# Editing a minibinder against a cyclic nucleotide-binding protein

The target is a cyclic nucleotide-binding domain-containing protein from Pseudomonadota.

Target sequence, possibly a single domain of the protein: MKKMELNSGNTIFKKGDPSDGLYIVGKGSVGIYFPTNHTMEKPDIVLKANEIVGEMGVIDIAPRMATAKALEDSVIIFVSTKEFEKKLEDSDMIIRGVMAILSERLRDIQKRR

Starting minibinder: GPTTEELYNRALEFIAVFTLAGIKEAKSIKSKKERKKFISQHKKSVSSLYRSAKILKETGIHY

Predicted complex (target, then binder):
């Protein structure tokens, strides 16, 4: 995990950036700006301490769909996809088994279409 | 690419795994005070993941 200290207004990621992990807000707050927010005057979502952004980078390898900026002086924690998967791998076999079952169910639903 | 429905289901999967991983981590914390603090923080994280999943389902936007 990597701690990052940000000043108010600093950009965490932009729409279109490659996605390789998630962020946890440690201190401060983060604004999320959807692609439909043309003015960028007010964030669409405000994330506060302990809230998470960018988890789709762990779920699916897709570019960021939104822009994230610090709204105040903040501390954020970056967790790479690889680091999250390693931490999960060190977990109980039951947790890994639940993931495998859920992934198989999703694949079965897709085949029936 | 994956459909919004496929991404939503993957988001729910992630939330389930994240929740269980946090429960496991909480069990390893020996201090009752620190364990309660961790659980409170973890609940806020889980709540934000559900909010993100709902927005994805409703709008197709993930962040």
């Amino acid at each position: 995990m990597k701690k990052m200290e940000l000043n108010s207004g600093n950009t965490i990621f932009k729409k279109g950036d490659p996605s390789d992990g998630l962020y946890i807000v440690g201190k401060g707050s983060v604004g999320i700006y959807f692609p439909t927010n043309h003015t960028m005057e007010k964030p669409d979502i405000v994330l506060k301490a302990n809230e998470i952004v960018g988890e789709m980078g762990v779920i699916d390898i897709a570019p960021r769909m939104a822009t994230a900026k610090a709204l105040e002086d903040s501390v954020i924690i970056f967790v790479s996809t690889k680091e999250f998967e390693k931490k999960l791998e060190d977990s109980d076999m039951i947790i890994r088994g639940v993931m495998a079952i859920l992934s198989e169910r999703l694949r079965d639903i897709q085949k029936r279409r | 690419g994956p459909t919004t429905e496929e991404l939503y289901n993957r988001a729910l999967e992630f939330i389930a795994v994240f929740t269980l991983a946090g429960i496991k981590e909480a069990k390893s914390i020996k201090s009752k005070k620190e364990r309660k603090k961790f659980i409170s923080q973890h609940k806020k994280s889980v709540s934000s993941l559900y909010r993100s999943a709902k927005i994805l389902k409703e709008t197709g936007i993930h962040y």

All structures and effects on binding described here are computed, and none has been tested by experiment.

## Design 1: E5Q

E5Q, in the binder's first helix, leaves predicted affinity about the same. The glutamate only grazes target R113, and the glutamine similarly grazes target Q110. Nearby contacts shift: binder N9 hydrogen-bonds to target Q110, binder L12 meets target L106, and binder E13 trades contact with target L102 for a salt bridge to R107. These changes bring no net advantage, so the starting sequence remains the parent, the design on which the next edit is made.

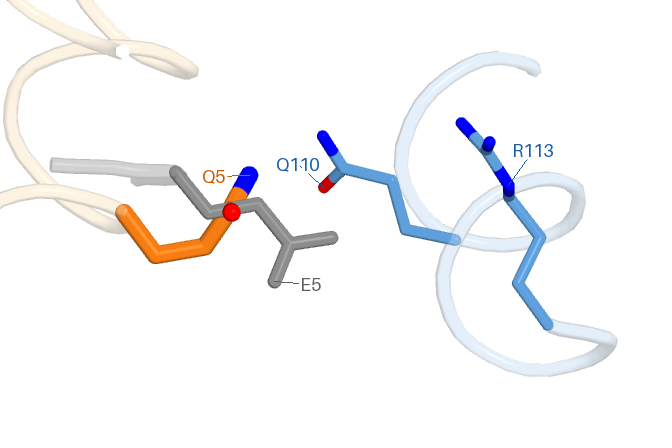
E5Q near target Q110 and R113, with the old side chain in gray, the new one in orange and target residues in blue. Only one of the repeated predictions is pictured each time, with dashes for its possible hydrogen bonds; the description keeps to bonds found in a majority of the models.

## Design 2: S48P

S48P is predicted to impair binding severely. In the parent, this second-helix serine lies against target E51 and hydrogen-bonds to the backbone of target I52. The variant cannot be placed reliably on the target. Proline has no hydroxyl to donate a hydrogen bond and tends to distort helices, and either property could explain the loss.

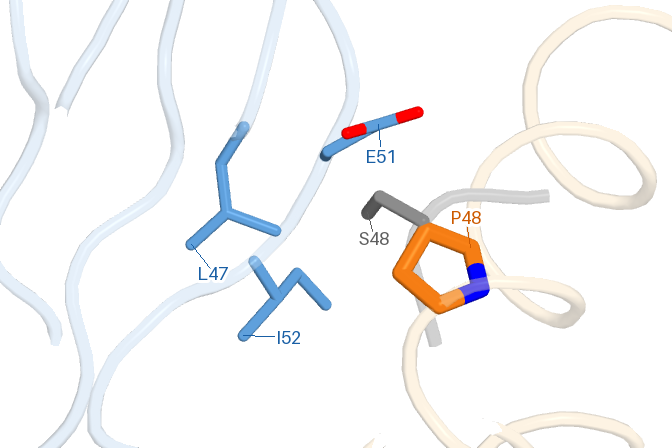
S48P with target L47, E51 and I52.

## Design 3: N9F

With N9F, the design ranks lower than the parent. The asparagine, in the first helix, rests against target L106. A phenylalanine might seem a natural partner for leucine, but the modeled complex becomes uncertain. The ring may be too bulky here, though there are no dependable contacts to confirm this.

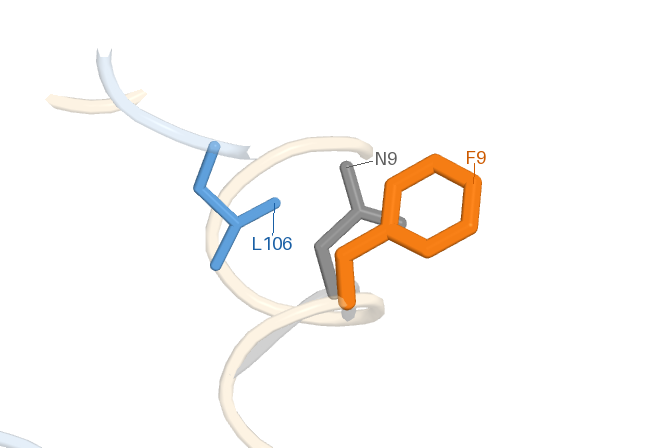
N9F laid onto the parent's pose, beside target L106.

## Design 4: F14Y

Predicted affinity is lower with F14Y. Binder F14 extends from the first helix to target E55, V58, I59 and F84, a largely nonpolar group. Tyrosine adds a hydroxyl that may be costly to bury without a good hydrogen-bond partner. This inference rests on the parent's structure, since the variant's placement is unreliable.

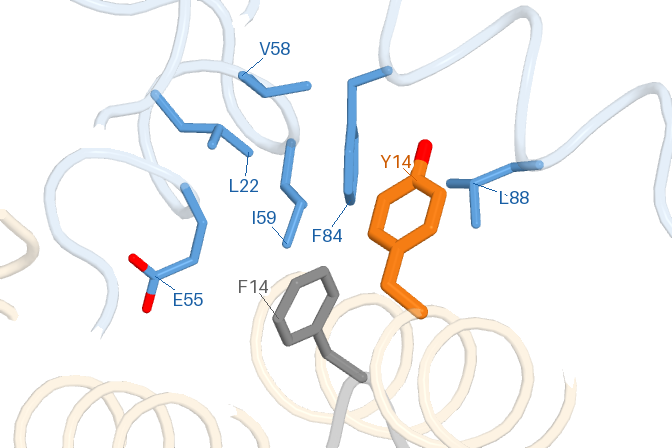
F14Y among target L22, E55, V58, I59, F84 and L88.

## Design 5: E13L

E13L is predicted to improve binding. The first-helix glutamate contacts target L102 and hydrogen-bonds to the backbone of target S103. Leucine gives up that bond, keeps L102 and adds M99 on the same target helix. A nonpolar side chain probably suits this methionine and leucine surface better than a carboxylate, which must shed water to sit there. E13L is carried forward as the new parent.

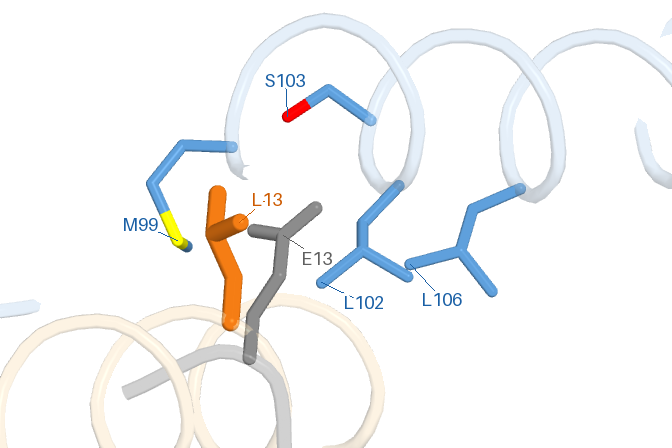
E13L with target M99, L102, S103 and L106.

## Design 6: A21Q

Adding A21Q gives a design that ranks higher. Alanine, late in the first helix, only brushes target I95, while the longer glutamine makes light contact with target K87, L88 and S91. Elsewhere, binder H62 gains a hydrogen bond to target D60, binder R10 loses its salt bridge to that aspartate, and binder K24 loses contact with target D92. Glutamine's reach and amide may suit this partly polar patch, but such faint contacts do not settle the cause. The parent becomes E13L/A21Q.

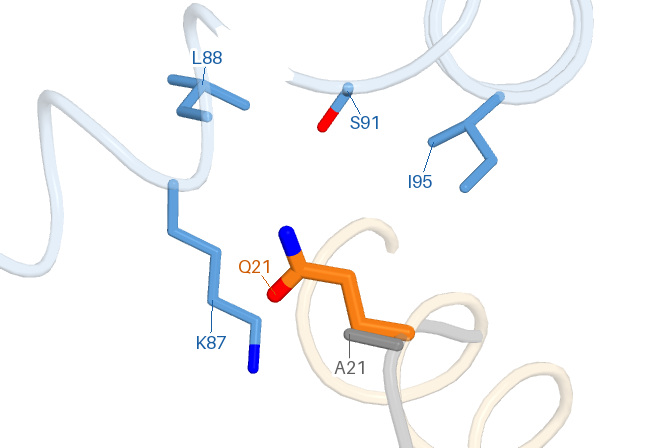
A21Q near target K87, L88, S91 and I95.

## Design 7: I55E

I55E is predicted to diminish binding sharply. The isoleucine, in the second helix, sits against target F34 and I45, both hydrophobic. With glutamate there is no trustworthy bound arrangement. The likely cost is replacing a good nonpolar fit with a charge that neither of those side chains can stabilize.

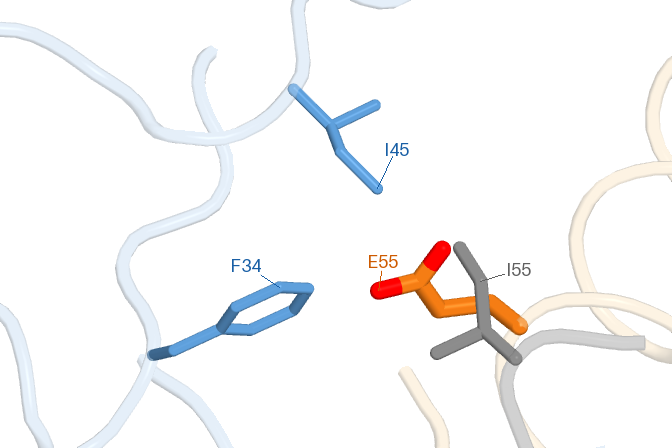
I55E beside target F34 and I45.

## Design 8: F18L

For F18L, predicted affinity is much lower. The first-helix phenylalanine reaches I52 on a target strand, whereas leucine keeps no consistent contact with the target. Both side chains are hydrophobic, which suggests that the ring's size and shape are needed to span the gap.

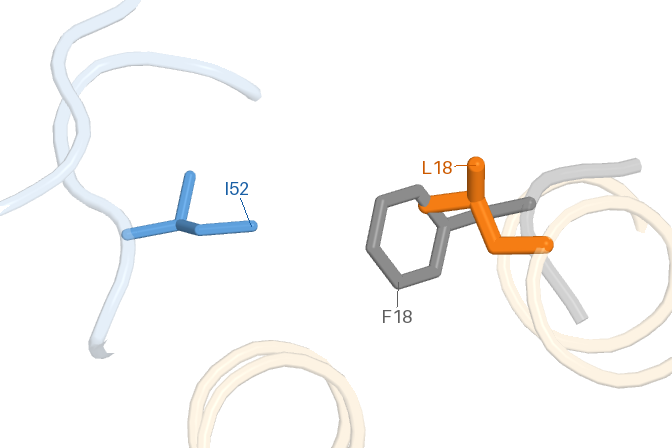
F18L with target I52.

## Design 9: G60W

The G60W design ranks far lower than the parent. The glycine lies in the binder's C-terminal loop and only skims target M65. How the tryptophan variant would sit is unclear, so contacts offer little explanation. Glycine may allow a backbone turn that positions binder residues 61 to 63 on the target, and a bulky replacement could disturb it.

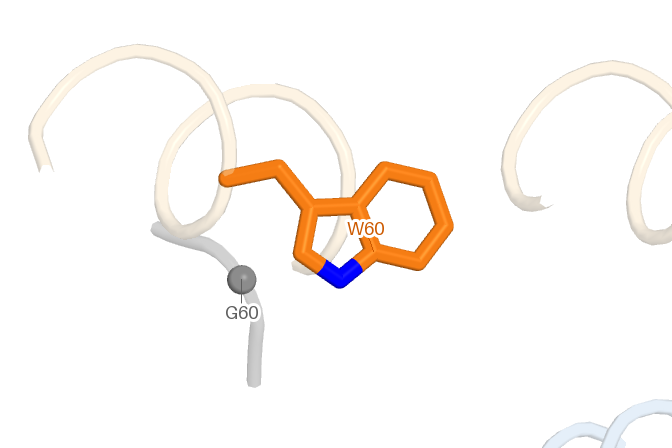
G60W laid onto the parent's pose, with no target residue close enough to be drawn.

## Design 10: R51M

R51M is predicted to impair binding greatly. The second-helix arginine forms a salt bridge with target E51. Methionine loses it and makes only glancing contact with target I45 and L47. At target D60, the salt bridge from binder R10 returns and the hydrogen bond from binder H62 disappears. The charge pair with target E51 appears to be worth much more than the marginal hydrophobic contact that replaces it.

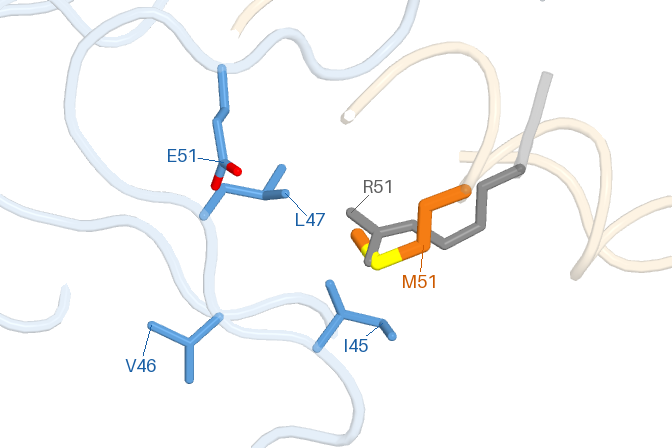
R51M with target I45, V46, L47 and E51.

## Design 11: K44L

After K44L, predicted affinity is far lower. The lysine, in the second helix, lies along N50 in a target loop, and the leucine variant has no well-defined position on the target. A flexible side chain with a charged tip may suit this polar spot better than a branched hydrocarbon, although the parent's contact alone does not explain so large a loss.

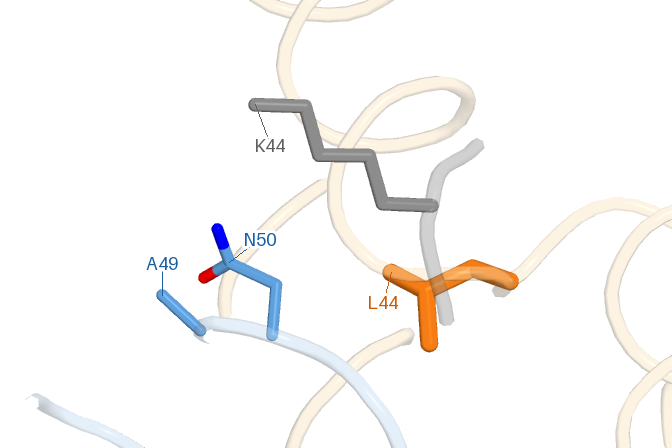
K44L laid onto the parent's pose, near target A49 and N50.

## Design 12: P2R

P2R, near the binder's N terminus, ranks lower. Proline and arginine both sit at the fringe of target D60, and the new positive charge forms no salt bridge with it. Farther away, binder V17 loses contact with target L88, and binder K44 with target N50. The effect may be indirect, through a shift in how the binder sits.

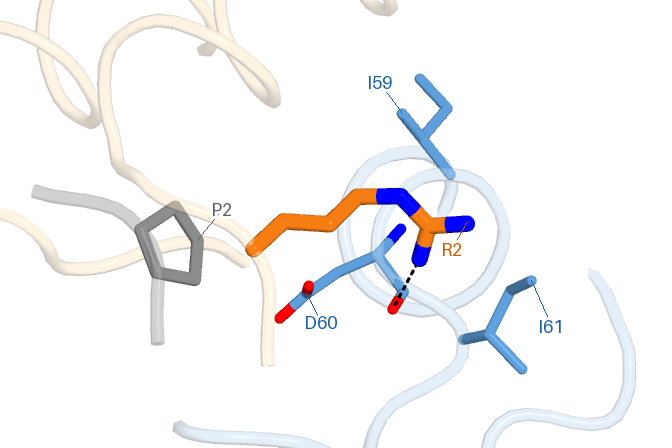
P2R near target I59, D60 and I61.

## Design 13: Q41M

Q41M is predicted to diminish binding. Either side chain at this second-helix position rests against target N50, and the variant also gains contact between binder N9 and target L106, so the contacts do not account for the drop. One possibility, consistent with K44L, is that the target asparagine favors polar neighbors.

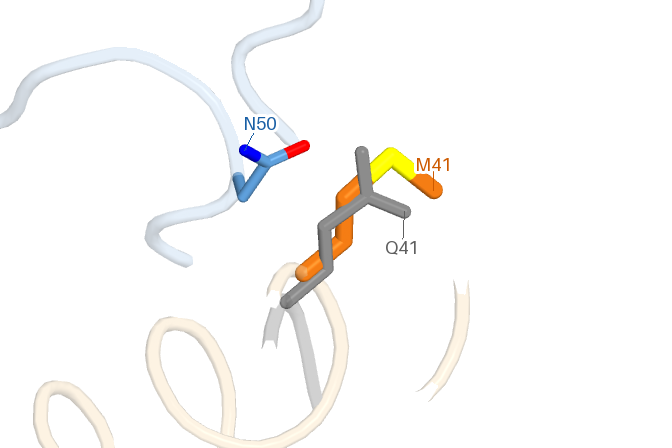
Q41M beside target N50.

## Design 14: F14Y

F14Y, now made on the E13L/A21Q parent, again ranks lower. Here the phenylalanine touches target L22, E55, I59 and F84. Tyrosine retains I59 and picks up target L88, but loses the rest. This fits the earlier inference that the hydroxyl is poorly accommodated in the mostly nonpolar pocket, and suggests that the ring shifts as a result.

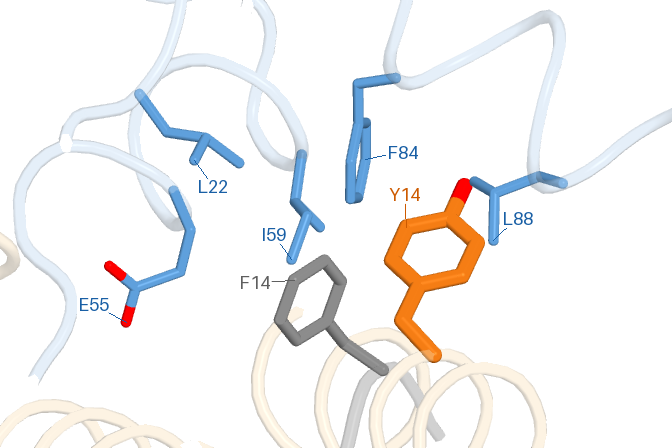
F14Y with target L22, E55, I59, F84 and L88.

## Design 15: H62Y

H62Y is predicted to boost binding substantially. In the C-terminal loop, the histidine contacts target M56, D60 and M65, with a hydrogen bond to D60. Tyrosine keeps both methionines and hydrogen-bonds to the backbone of target P63 instead. Binder R10 regains its salt bridge with target D60, binder F14 adds target V58, and binder I61 adds target M65, while binder A11 loses target M56.

The longer aromatic side chain plausibly fits the methionines while delivering its hydroxyl to a backbone partner, and it may also free target D60 for the arginine. These effects cannot be separated here. The parent becomes E13L/A21Q/H62Y.

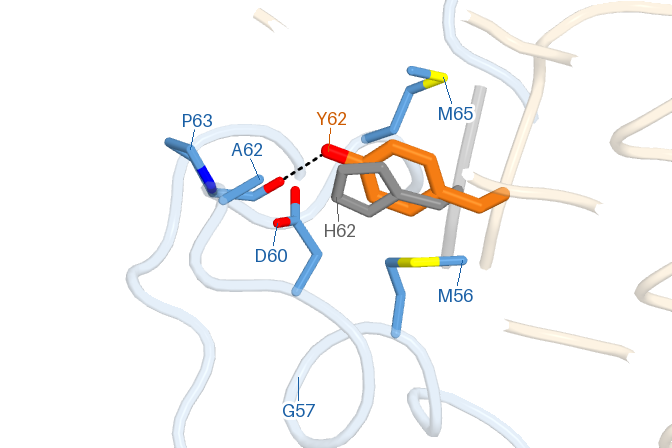
H62Y among target M56, G57, D60, A62, P63 and M65.

## Design 16: Y63T

With Y63T at the binder's C terminus, predicted affinity is much lower. The tyrosine nestles among target I32, F34, I45 and V53, and its backbone hydrogen-bonds to that of target G54. Threonine preserves the backbone bond but reaches only I32 in the cluster. Since the terminus stays anchored, the loss most likely reflects hydrophobic space that the small side chain cannot fill. The edit is dropped.

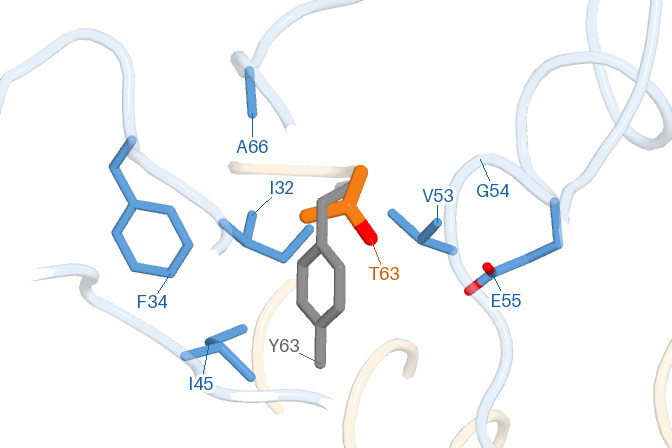
Y63T with target I32, F34, I45, V53, G54, E55 and A66.

## The final design

The best design overall is E13L/A21Q/H62Y. It ranks far higher than the starting sequence, and its interface is predicted with confidence.

Final sequence: GPTTEELYNRALLFIAVFTLQGIKEAKSIKSKKERKKFISQHKKSVSSLYRSAKILKETGIYY

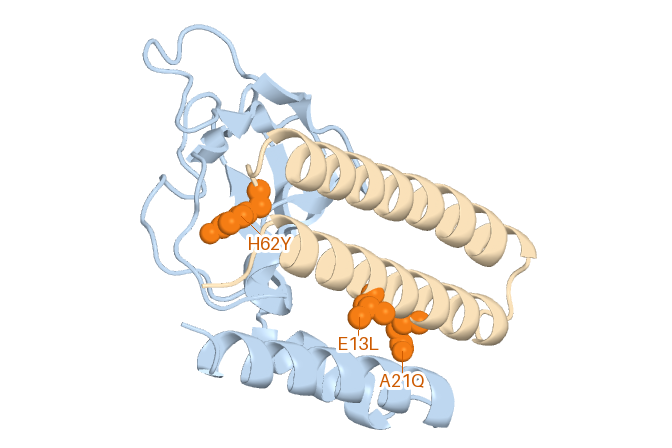
The whole final complex, with the target in pale blue, the binder in pale orange and the side chains changed by E13L/A21Q/H62Y as orange spheres.

## What this target wants from a binder

Along the binder's first helix, the predictions favor a hydrophobic face with polar ends. Binder L13 meets target L102, F14 sits among target E55, V58, I59 and F84, and F18 reaches target I52. Binder Q21 contacts target L88 and, in the final model, hydrogen-bonds to target S91. Binder E6, R10 and E25 form salt bridges with target R105, D60 and K87, respectively, though no edit tests them directly.

On the second helix, the predictions favor polar side chains opposite polar ones: binder Q41 and K44 beside target N50, serine at 48 for the backbone of target I52, and a positive charge at 51 for target E51. Binder position 55 is better kept hydrophobic against target I45.

In the binder's C-terminal loop, they favor glycine at 60 and tyrosines at 62 and 63. Y62 combines contact with target M56 and M65 with a hydrogen bond to the target backbone, and Y63 fills the cluster of target I32, F34, I45 and V53.

The predictions disfavor shrinking the rings at binder positions 18 and 63, adding a hydroxyl at 14, and placing glutamate at 13 or 55. They also argue against proline at 48, arginine at 2 and bulky aromatics at 9 or 60. Added hydrophobicity is predicted to help at 13, where the target surface is nonpolar, but to impair binding at 41, 44 and 51, where the partners are polar or charged.